Designing an Antibody Against the CS1 Type Fimbrial Major Subunit

The target is the CS1 type fimbrial major subunit from Gammaproteobacteria: MPTEAFYVQPIGGDNWISTPQKLAYNPYTKKLDKLSKQMEAKSTIGSITGYLTNPAVMASGSDNIALSVKLGGVALSTTSTEVIKADDAKTGKLLELEVIPADAPVNGYAPGSYQGVVSMIFESEAP

The starting antibody Fv, numbered sequentially along each chain, is: VH: EVKLEESGGGLVQPGGSMKLSCAASGFIFSRRNMDWVRQSPEKGLEWVAEIETKAEGYAIHYAESVKGRFTVSRDDSKSSVYLQMNSLRAEDTGIYYCSGVLFYYWGQGTLVTVSA VL: QVVLTQSPGIMSASPGEKVTITCSASSSVNDFYWFQQKPGTSPKLWIYSASVRASGVPARFRGSGSGTSYSLTISRMEAEDAATYYCQQDKDGIYTFGGGTKLEIK

Folding the sequences together gives this model.
Amino acid sequence: MPTEAFYVQPIGGDNWISTPQKLAYNPYTKKLDKLSKQMEAKSTIGSITGYLTNPAVMASGSDNIALSVKLGGVALSTTSTEVIKADDAKTGKLLELEVIPADAPVNGYAPGSYQGVVSMIFESEAP
Amino acid sequence: EVKLEESGGGLVQPGGSMKLSCAASGFIFSRRNMDWVRQSPEKGLEWVAEIETKAEGYAIHYAESVKGRFTVSRDDSKSSVYLQMNSLRAEDTGIYYCSGVLFYYWGQGTLVTVSA
Amino acid sequence: QVVLTQSPGIMSASPGEKVTITCSASSSVNDFYWFQQKPGTSPKLWIYSASVRASGVPARFRGSGSGTSYSLTISRMEAEDAATYYCQQDKDGIYTFGGGTKLEIK
């Protein structure tokens, strides 16, 4: 039997996963920047699925900005979903991780310092 | 900062042998597949070989044009990948690049000239 | 092995022009890439997964396609985009490249 391998990891040696990331606000466009990071994923076991342990938000007191999280173009939620099918996962694949803040409401974002945590789980099982 | 640095190229006669080396830094080398890609004016870019990680049993894939003549290997303790080239032919002439992380990172290349 | 046919081989475009480069595969593939290369430098990964820009690639570049038909589009040509572009495919861990498209600025 071939050796089993499974990983989902950043492409570089930079350990950005464990450091705070900033989504910059542009006061002219009134938009927050998304976070975009490059990942590598592989599994010789089967497909790769992912989910969020909690809904992704950032908060300032009682004010929230929802975060949309995508890996490889696939939206992640608290429900497990397939990110990479088995045939593509076995040779390895580069993926974009995106963390996309919701657009401002009609009255704009409430002022404040917004912070949050995005916690993701990835799994791979034989079909 | 990711850095890949190839070495070992030069002039060699047809039928000869040569070993290329690539030293890597700036990423966890032992967790990444490594590839060799070559380039010539006549053929453009041509993938040569890939070696996978220890977790994958160091599995190796070769382009058909080099099977049986080239051997790729790696030494994770030295963060290095190697290409042993035997029975060299004129069509093997080109710049040889080391590439990693699914072709996201490239070295500067080393020139191999196979000429009588 | 999968053969990639890239078209055109050479083209020129004026600043601001839309540029489209095509790449046709002899059979379907597992993954697809585009590379940019300027003279005297190594290739740079430009597009991966057929449509995702690598880090630092300007938004005017768009990759698209599936199955056997792929394209790279520059919405508005800039002088710095003059380079040679290569497509590449992955089928079961075996990679092949297209012949390249040399893109020149008018």

All structures and outcomes here are computed from modelled interfaces, not measured.

Round 1 puts threonine in place of heavy-chain Phe27, glycine in place of heavy-chain Arg32 and isoleucine in place of light-chain Val52. On the target, Phe27 grazes Gly12 and Gly13, Arg32 touches Gln9 and Pro10 and salt-bridges Glu40, and Val52 meets Glu96. The variant ranks lower than the starting template. Threonine and isoleucine keep their contacts, but glycine makes none, so the lost charge pair is a plausible cause.

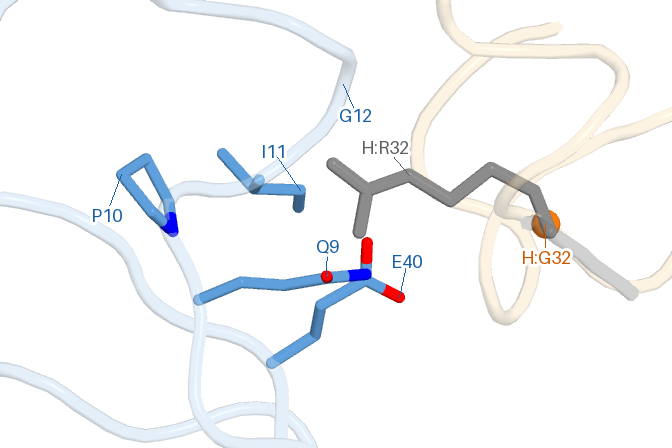
Glycine in place of heavy-chain Arg32 near target Gln9 and Glu40, with old side chain gray, new orange and target blue. Here and below, any dashes link polar atoms that lie close in one sampled model; a bond that most other predictions lack is treated as absent in the text.

Round 2 tries asparagine in place of heavy-chain Glu56, which salt-bridges target Lys42, again with isoleucine at light-chain 52. It comes out behind in the prediction. Isoleucine still meets target Glu96, while asparagine only brushes Lys42 and its neighbors. Leaving that lysine without an acidic partner probably matters.

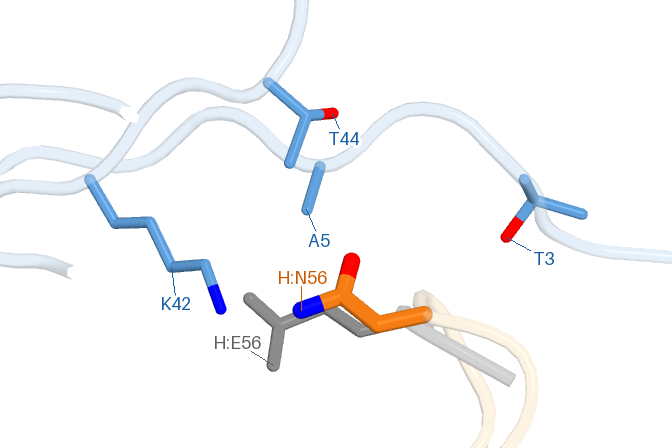
Asparagine in place of heavy-chain Glu56, beside target Lys42 and Thr44.

Round 3 combines the same asparagine with tyrosine in place of heavy-chain Leu102, which rests against target Gly92, Lys93 and Leu94. This scores far below the template, and the model cannot place the antibody reliably. A bulky ring may crowd the leucine's site, compounding the loss of Glu56.

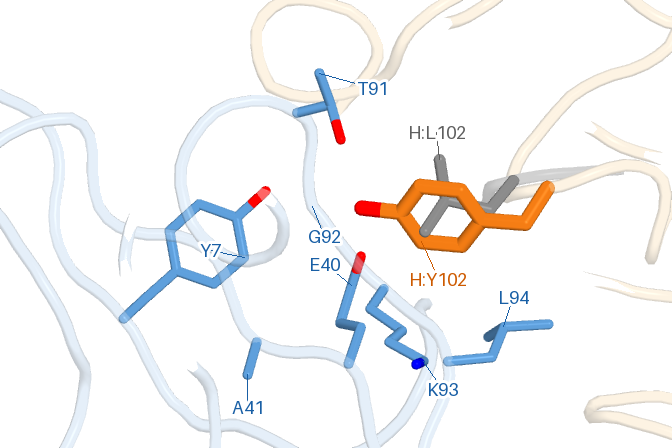
Tyrosine in place of heavy-chain Leu102, near target Gly92, Lys93 and Leu94.

Round 4 uses tyrosine in place of heavy-chain Phe27, serine in place of heavy-chain Leu102 and leucine in place of light-chain Tyr48. That framework tyrosine lies against target Gln38, Leu94 and Leu95, hydrogen-bonding to Gln38 and the Glu96 backbone. By the model, binding becomes much less likely, and no dependable arrangement emerges. Serine offers little nonpolar surface and leucine lacks a hydroxyl, so either could be responsible.

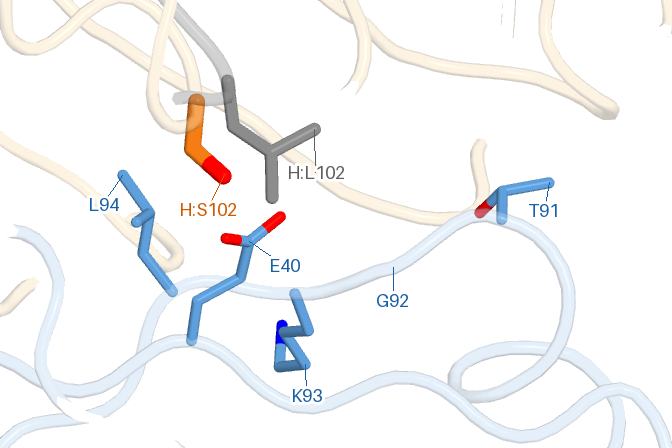
Serine in place of heavy-chain Leu102, overlaid on the template pose near target Gly92 to Leu94.

Round 5 makes three heavy-chain mutations: leucine in place of Arg31, arginine in place of Lys54 and isoleucine in place of Val101. Arg31 skims target Tyr7 and Gln9, Lys54 has no lasting contact, and Val101 touches target Ile11. The variant comes out ahead in the prediction and becomes the template. The Leu31 backbone hydrogen-bonds to target Tyr7, Arg54 grazes the target's N-terminus, and Ile101 extends to target Gly12, whose backbone also bonds to heavy-chain Tyr105. These gains apparently outweigh contacts lost by heavy-chain Gly26 and Tyr104, though no one mutation can take the credit.

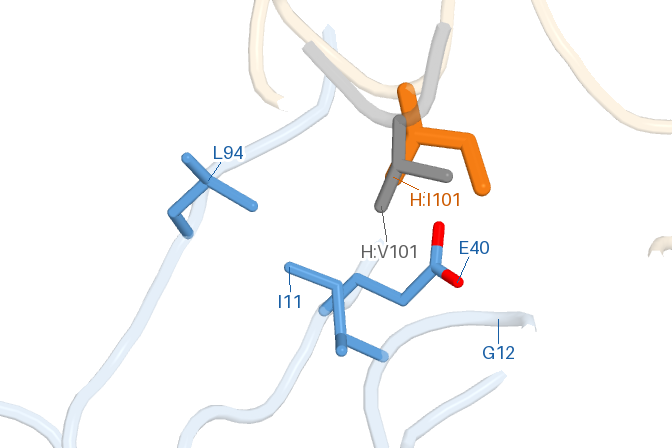
Isoleucine in place of heavy-chain Val101, beside target Ile11 and Gly12.

Round 6 brings lysine in place of heavy-chain Asn33, which hydrogen-bonds to target Lys42, serine in place of heavy-chain Leu102, and lysine in place of light-chain Tyr48. The latter two positions both cover target Leu94. The design ranks far lower, with its docking uncertain. Lys33 may repel target Lys42, while the other mutations remove nonpolar cover.

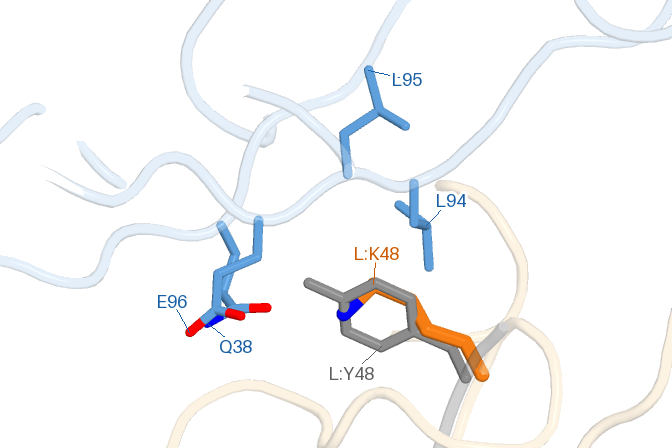
Lysine in place of light-chain Tyr48, overlaid on the template pose near target Gln38 and Leu94 to Glu96.

Round 7 tests glutamate in place of light-chain Asp31, which salt-bridges target Lys93, and alanine in place of light-chain Ser49, which lightly touches Lys93 and Leu94. The prediction is about level, so the template stays. Glutamate preserves the charge pair, and the contact alanine gives up seems marginal.

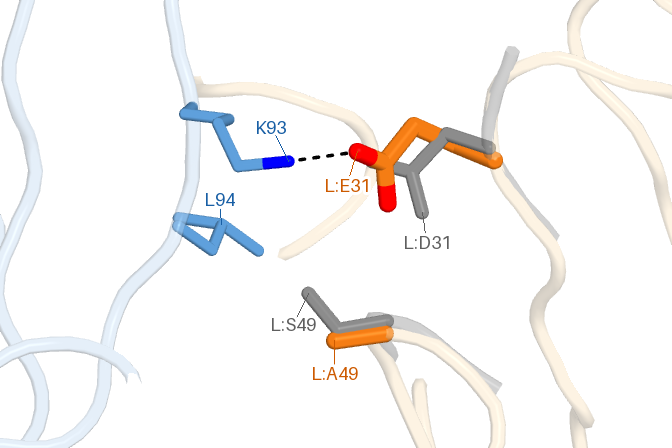
Glutamate in place of light-chain Asp31 and alanine in place of Ser49, near target Lys93 and Leu94.

Round 8 has isoleucine in place of heavy-chain Arg32, the partner of target Glu40, with serine again at heavy-chain 102. The pair is expected to hurt badly, and the model finds no trustworthy complex. Removing a salt bridge and a nonpolar anchor together may leave too little to orient the antibody.

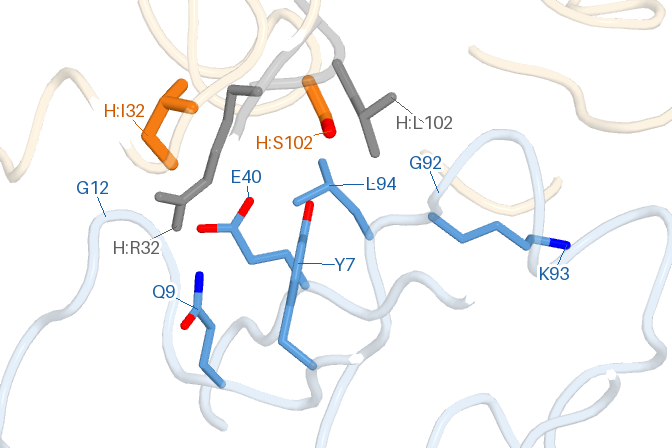
Isoleucine in place of heavy-chain Arg32 and serine in place of Leu102, near target Glu40 and Leu94.

Round 9 introduces aspartate in place of heavy-chain Thr53, which just reaches target Lys42, and valine in place of light-chain Phe32, which has no persistent contact. This scores above the template and replaces it. Asp53 salt-bridges Lys42, a likely source of the gain. Val32 stays clear of the target but could act indirectly: neighboring light-chain Tyr33 now meets target Leu94, while light-chain Asp31 loses its salt bridge.

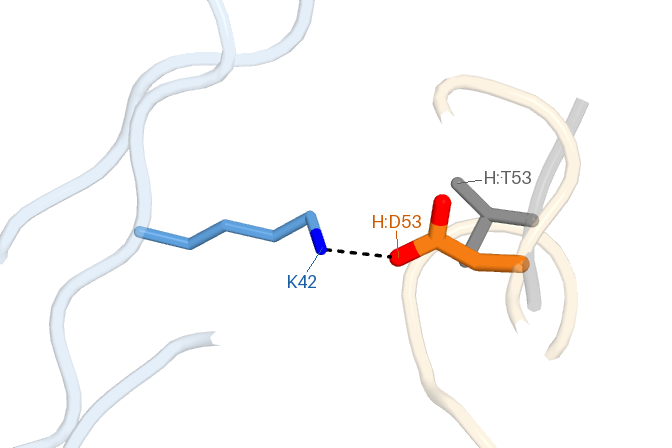
Aspartate in place of heavy-chain Thr53, beside target Lys42.

Round 10 revisits the contacts with target Glu40 and Leu94, using leucine in place of heavy-chain Arg32 and tyrosine in place of heavy-chain Leu102. It falls far behind in the prediction, without a credible docked structure. Leucine cannot pair with an acid, and tyrosine may again be the wrong shape.

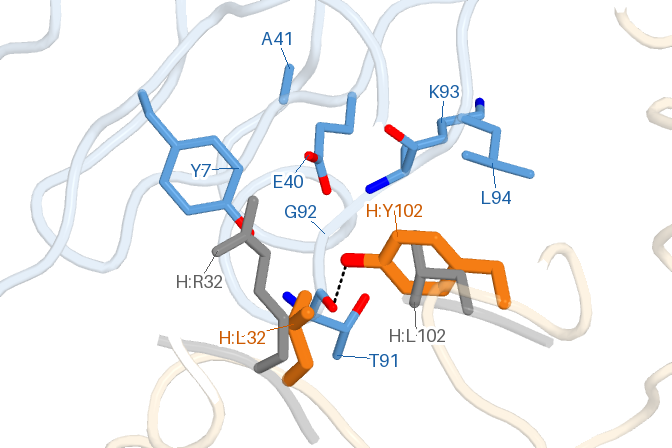
Leucine in place of heavy-chain Arg32 and tyrosine in place of Leu102, near target Glu40 and Leu94.

Round 11 puts tyrosine in place of heavy-chain Glu52, which makes no regular contact, and asparagine in place of heavy-chain Glu56, which now touches target Lys90 as well as pairing with Lys42. The variant ranks higher and is carried forward. Tyr52 leans against target Thr91, Asn56 hydrogen-bonds to the Lys90 backbone, and heavy-chain Leu31 and Asn33 gain hydrogen bonds. Unlike in round 2, Asp53 is there to pair with Lys42, which probably makes Glu56 dispensable.

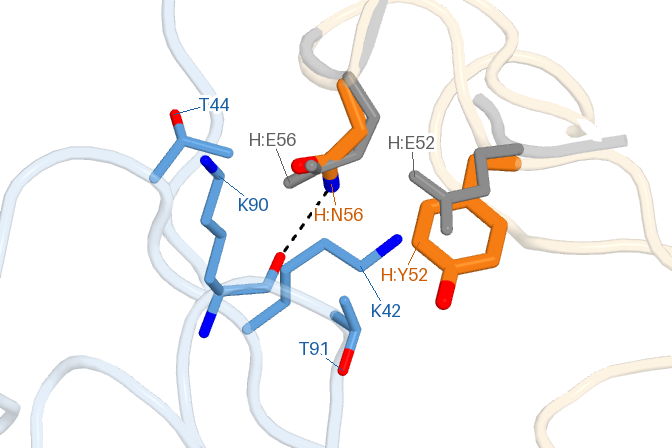
Tyrosine in place of heavy-chain Glu52 and asparagine in place of Glu56, near target Lys42, Lys90 and Thr91.

Round 12 tries threonine in place of light-chain Ala50, which sits off the interface, and isoleucine in place of light-chain Val52, next to target Glu96. The ranking hardly moves, and neither is kept. Threonine finds no partner and isoleucine repeats valine's contact, suggesting that the extra bulk adds little.

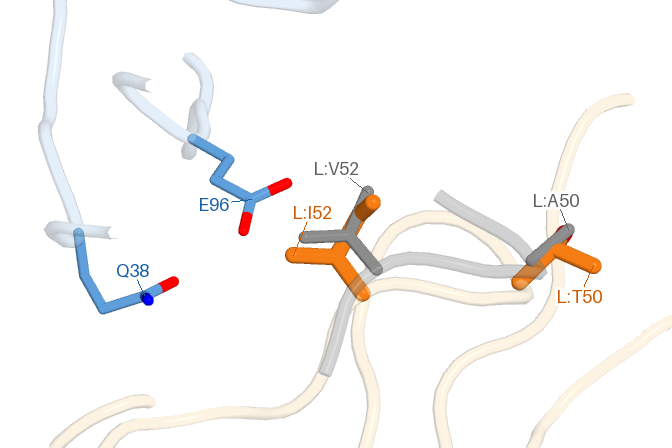
Threonine in place of light-chain Ala50 and isoleucine in place of Val52, near target Gln38 and Glu96.

Round 13 uses phenylalanine in place of heavy-chain Leu31, which contacts target Tyr7 and Lys42, and threonine in place of heavy-chain Asp53, the acid facing Lys42. The model rates this less likely to bind. Phe31 keeps Tyr7 but loses the backbone bond to Lys42. Thr53 and heavy-chain Asn56 hydrogen-bond to the lysine, yet neutral partners seem a poor substitute for a salt bridge.

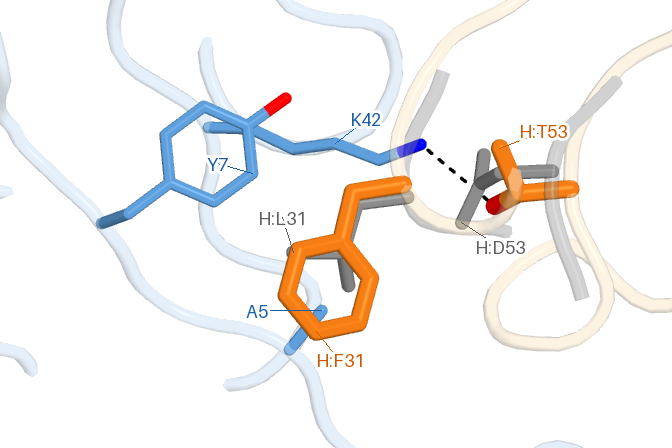
Phenylalanine in place of heavy-chain Leu31 and threonine in place of Asp53, near target Tyr7 and Lys42.

Round 14 sets arginine in place of heavy-chain Tyr104 and lysine in place of heavy-chain Tyr105. Both rings lie against target Ile11, and Tyr105 bonds to the target's Gly12 backbone. The variant scores well below the template, with no convincing placement. Flexible, charged side chains probably suit this nonpolar spot poorly.

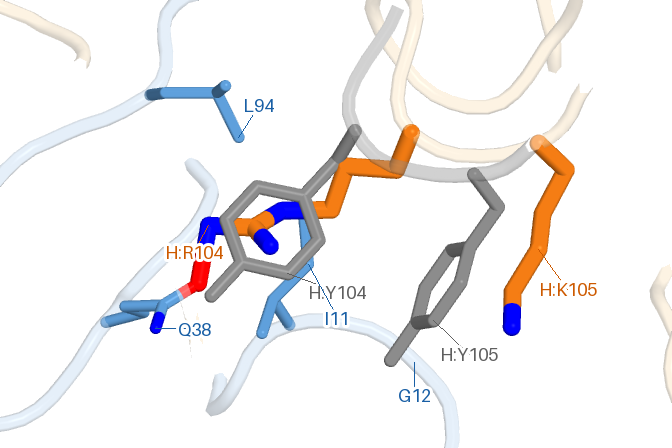
Arginine in place of heavy-chain Tyr104 and lysine in place of Tyr105, near target Ile11 and Gly12.

Round 15 has asparagine in place of Leu31, aspartate in place of Asn56 and asparagine in place of Tyr104, all heavy-chain positions, which touch target Tyr7, Lys90 and Ile11 respectively. Together they are expected to hurt substantially. Asn31 retains Tyr7, Asp56 leaves Lys90 to salt-bridge target Lys42, and Asn104 hydrogen-bonds to target Gln38. Both Asn104 and heavy-chain Tyr105 lose Ile11, and the new polar contacts apparently cannot compensate.

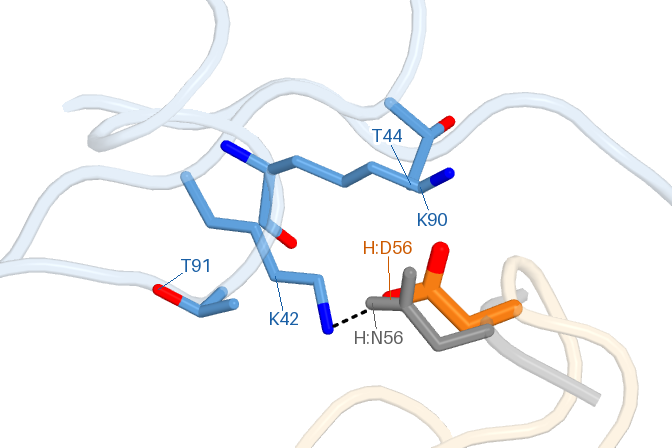
Aspartate in place of heavy-chain Asn56, near target Lys42 and Lys90.

Round 16 pairs isoleucine in place of light-chain Val52, beside target Glu96, with leucine in place of light-chain Arg53, which brushes target Gln38. The design scores on a par with the template, which stands. Ile52 keeps its contact and the Leu53 backbone hydrogen-bonds to Gln38, without evident benefit.

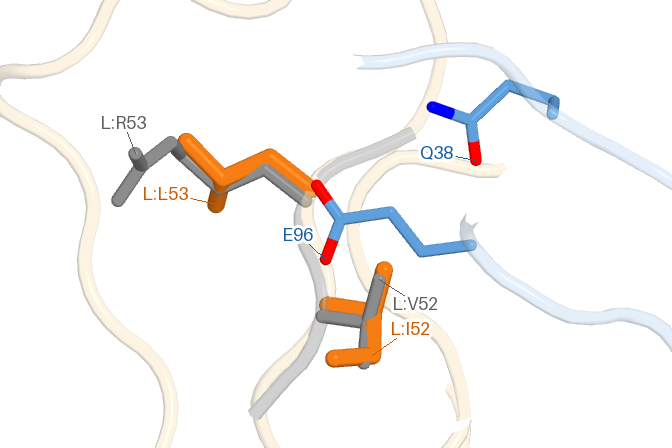
Isoleucine in place of light-chain Val52 and leucine in place of Arg53, near target Gln38 and Glu96.

The best design is the round 11 template, with heavy-chain Leu31, Tyr52, Asp53, Arg54, Asn56 and Ile101 and light-chain Val32. It ranks far above the start, and its predicted interface is confident: VH: EVKLEESGGGLVQPGGSMKLSCAASGFIFSLRNMDWVRQSPEKGLEWVAEIYDRANGYAIHYAESVKGRFTVSRDDSKSSVYLQMNSLRAEDTGIYYCSGILFYYWGQGTLVTVSA VL: QVVLTQSPGIMSASPGEKVTITCSASSSVNDVYWFQQKPGTSPKLWIYSASVRASGVPARFRGSGSGTSYSLTISRMEAEDAATYYCQQDKDGIYTFGGGTKLEIK

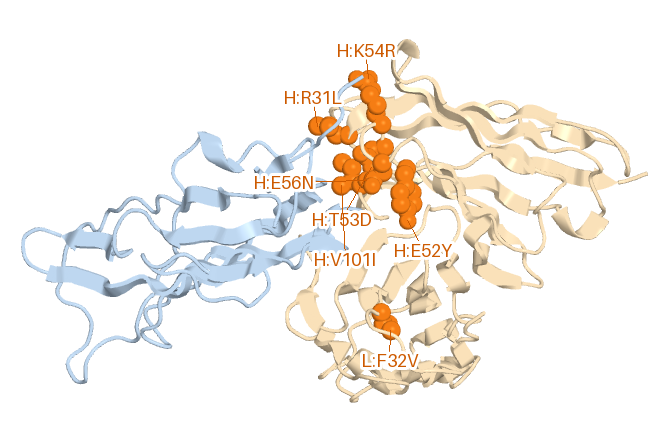
The final complex, with the target pale blue, the antibody pale orange and changed side chains as orange spheres.

The predictions favor opposite charges at two sites: heavy-chain Arg32 against target Glu40, and an acid, here heavy-chain Asp53, against target Lys42. With that acid present, heavy-chain Asn56 and Tyr52 can engage target Lys90 and Thr91, while heavy-chain Leu31 and Asn33 add hydrogen bonds nearby.

They also favor nonpolar cover: heavy-chain Leu102 and light-chain Tyr48 around target Leu94, and heavy-chain Tyr104 and Tyr105 over target Ile11. Every variant altering these residues ranks far lower, although each carries several mutations. Light-chain 52 appears to accept valine or isoleucine. What the model disfavors is leaving target Glu40 or Lys42 without a countercharge, resizing heavy-chain Leu102, or trading these tyrosines for smaller or charged side chains.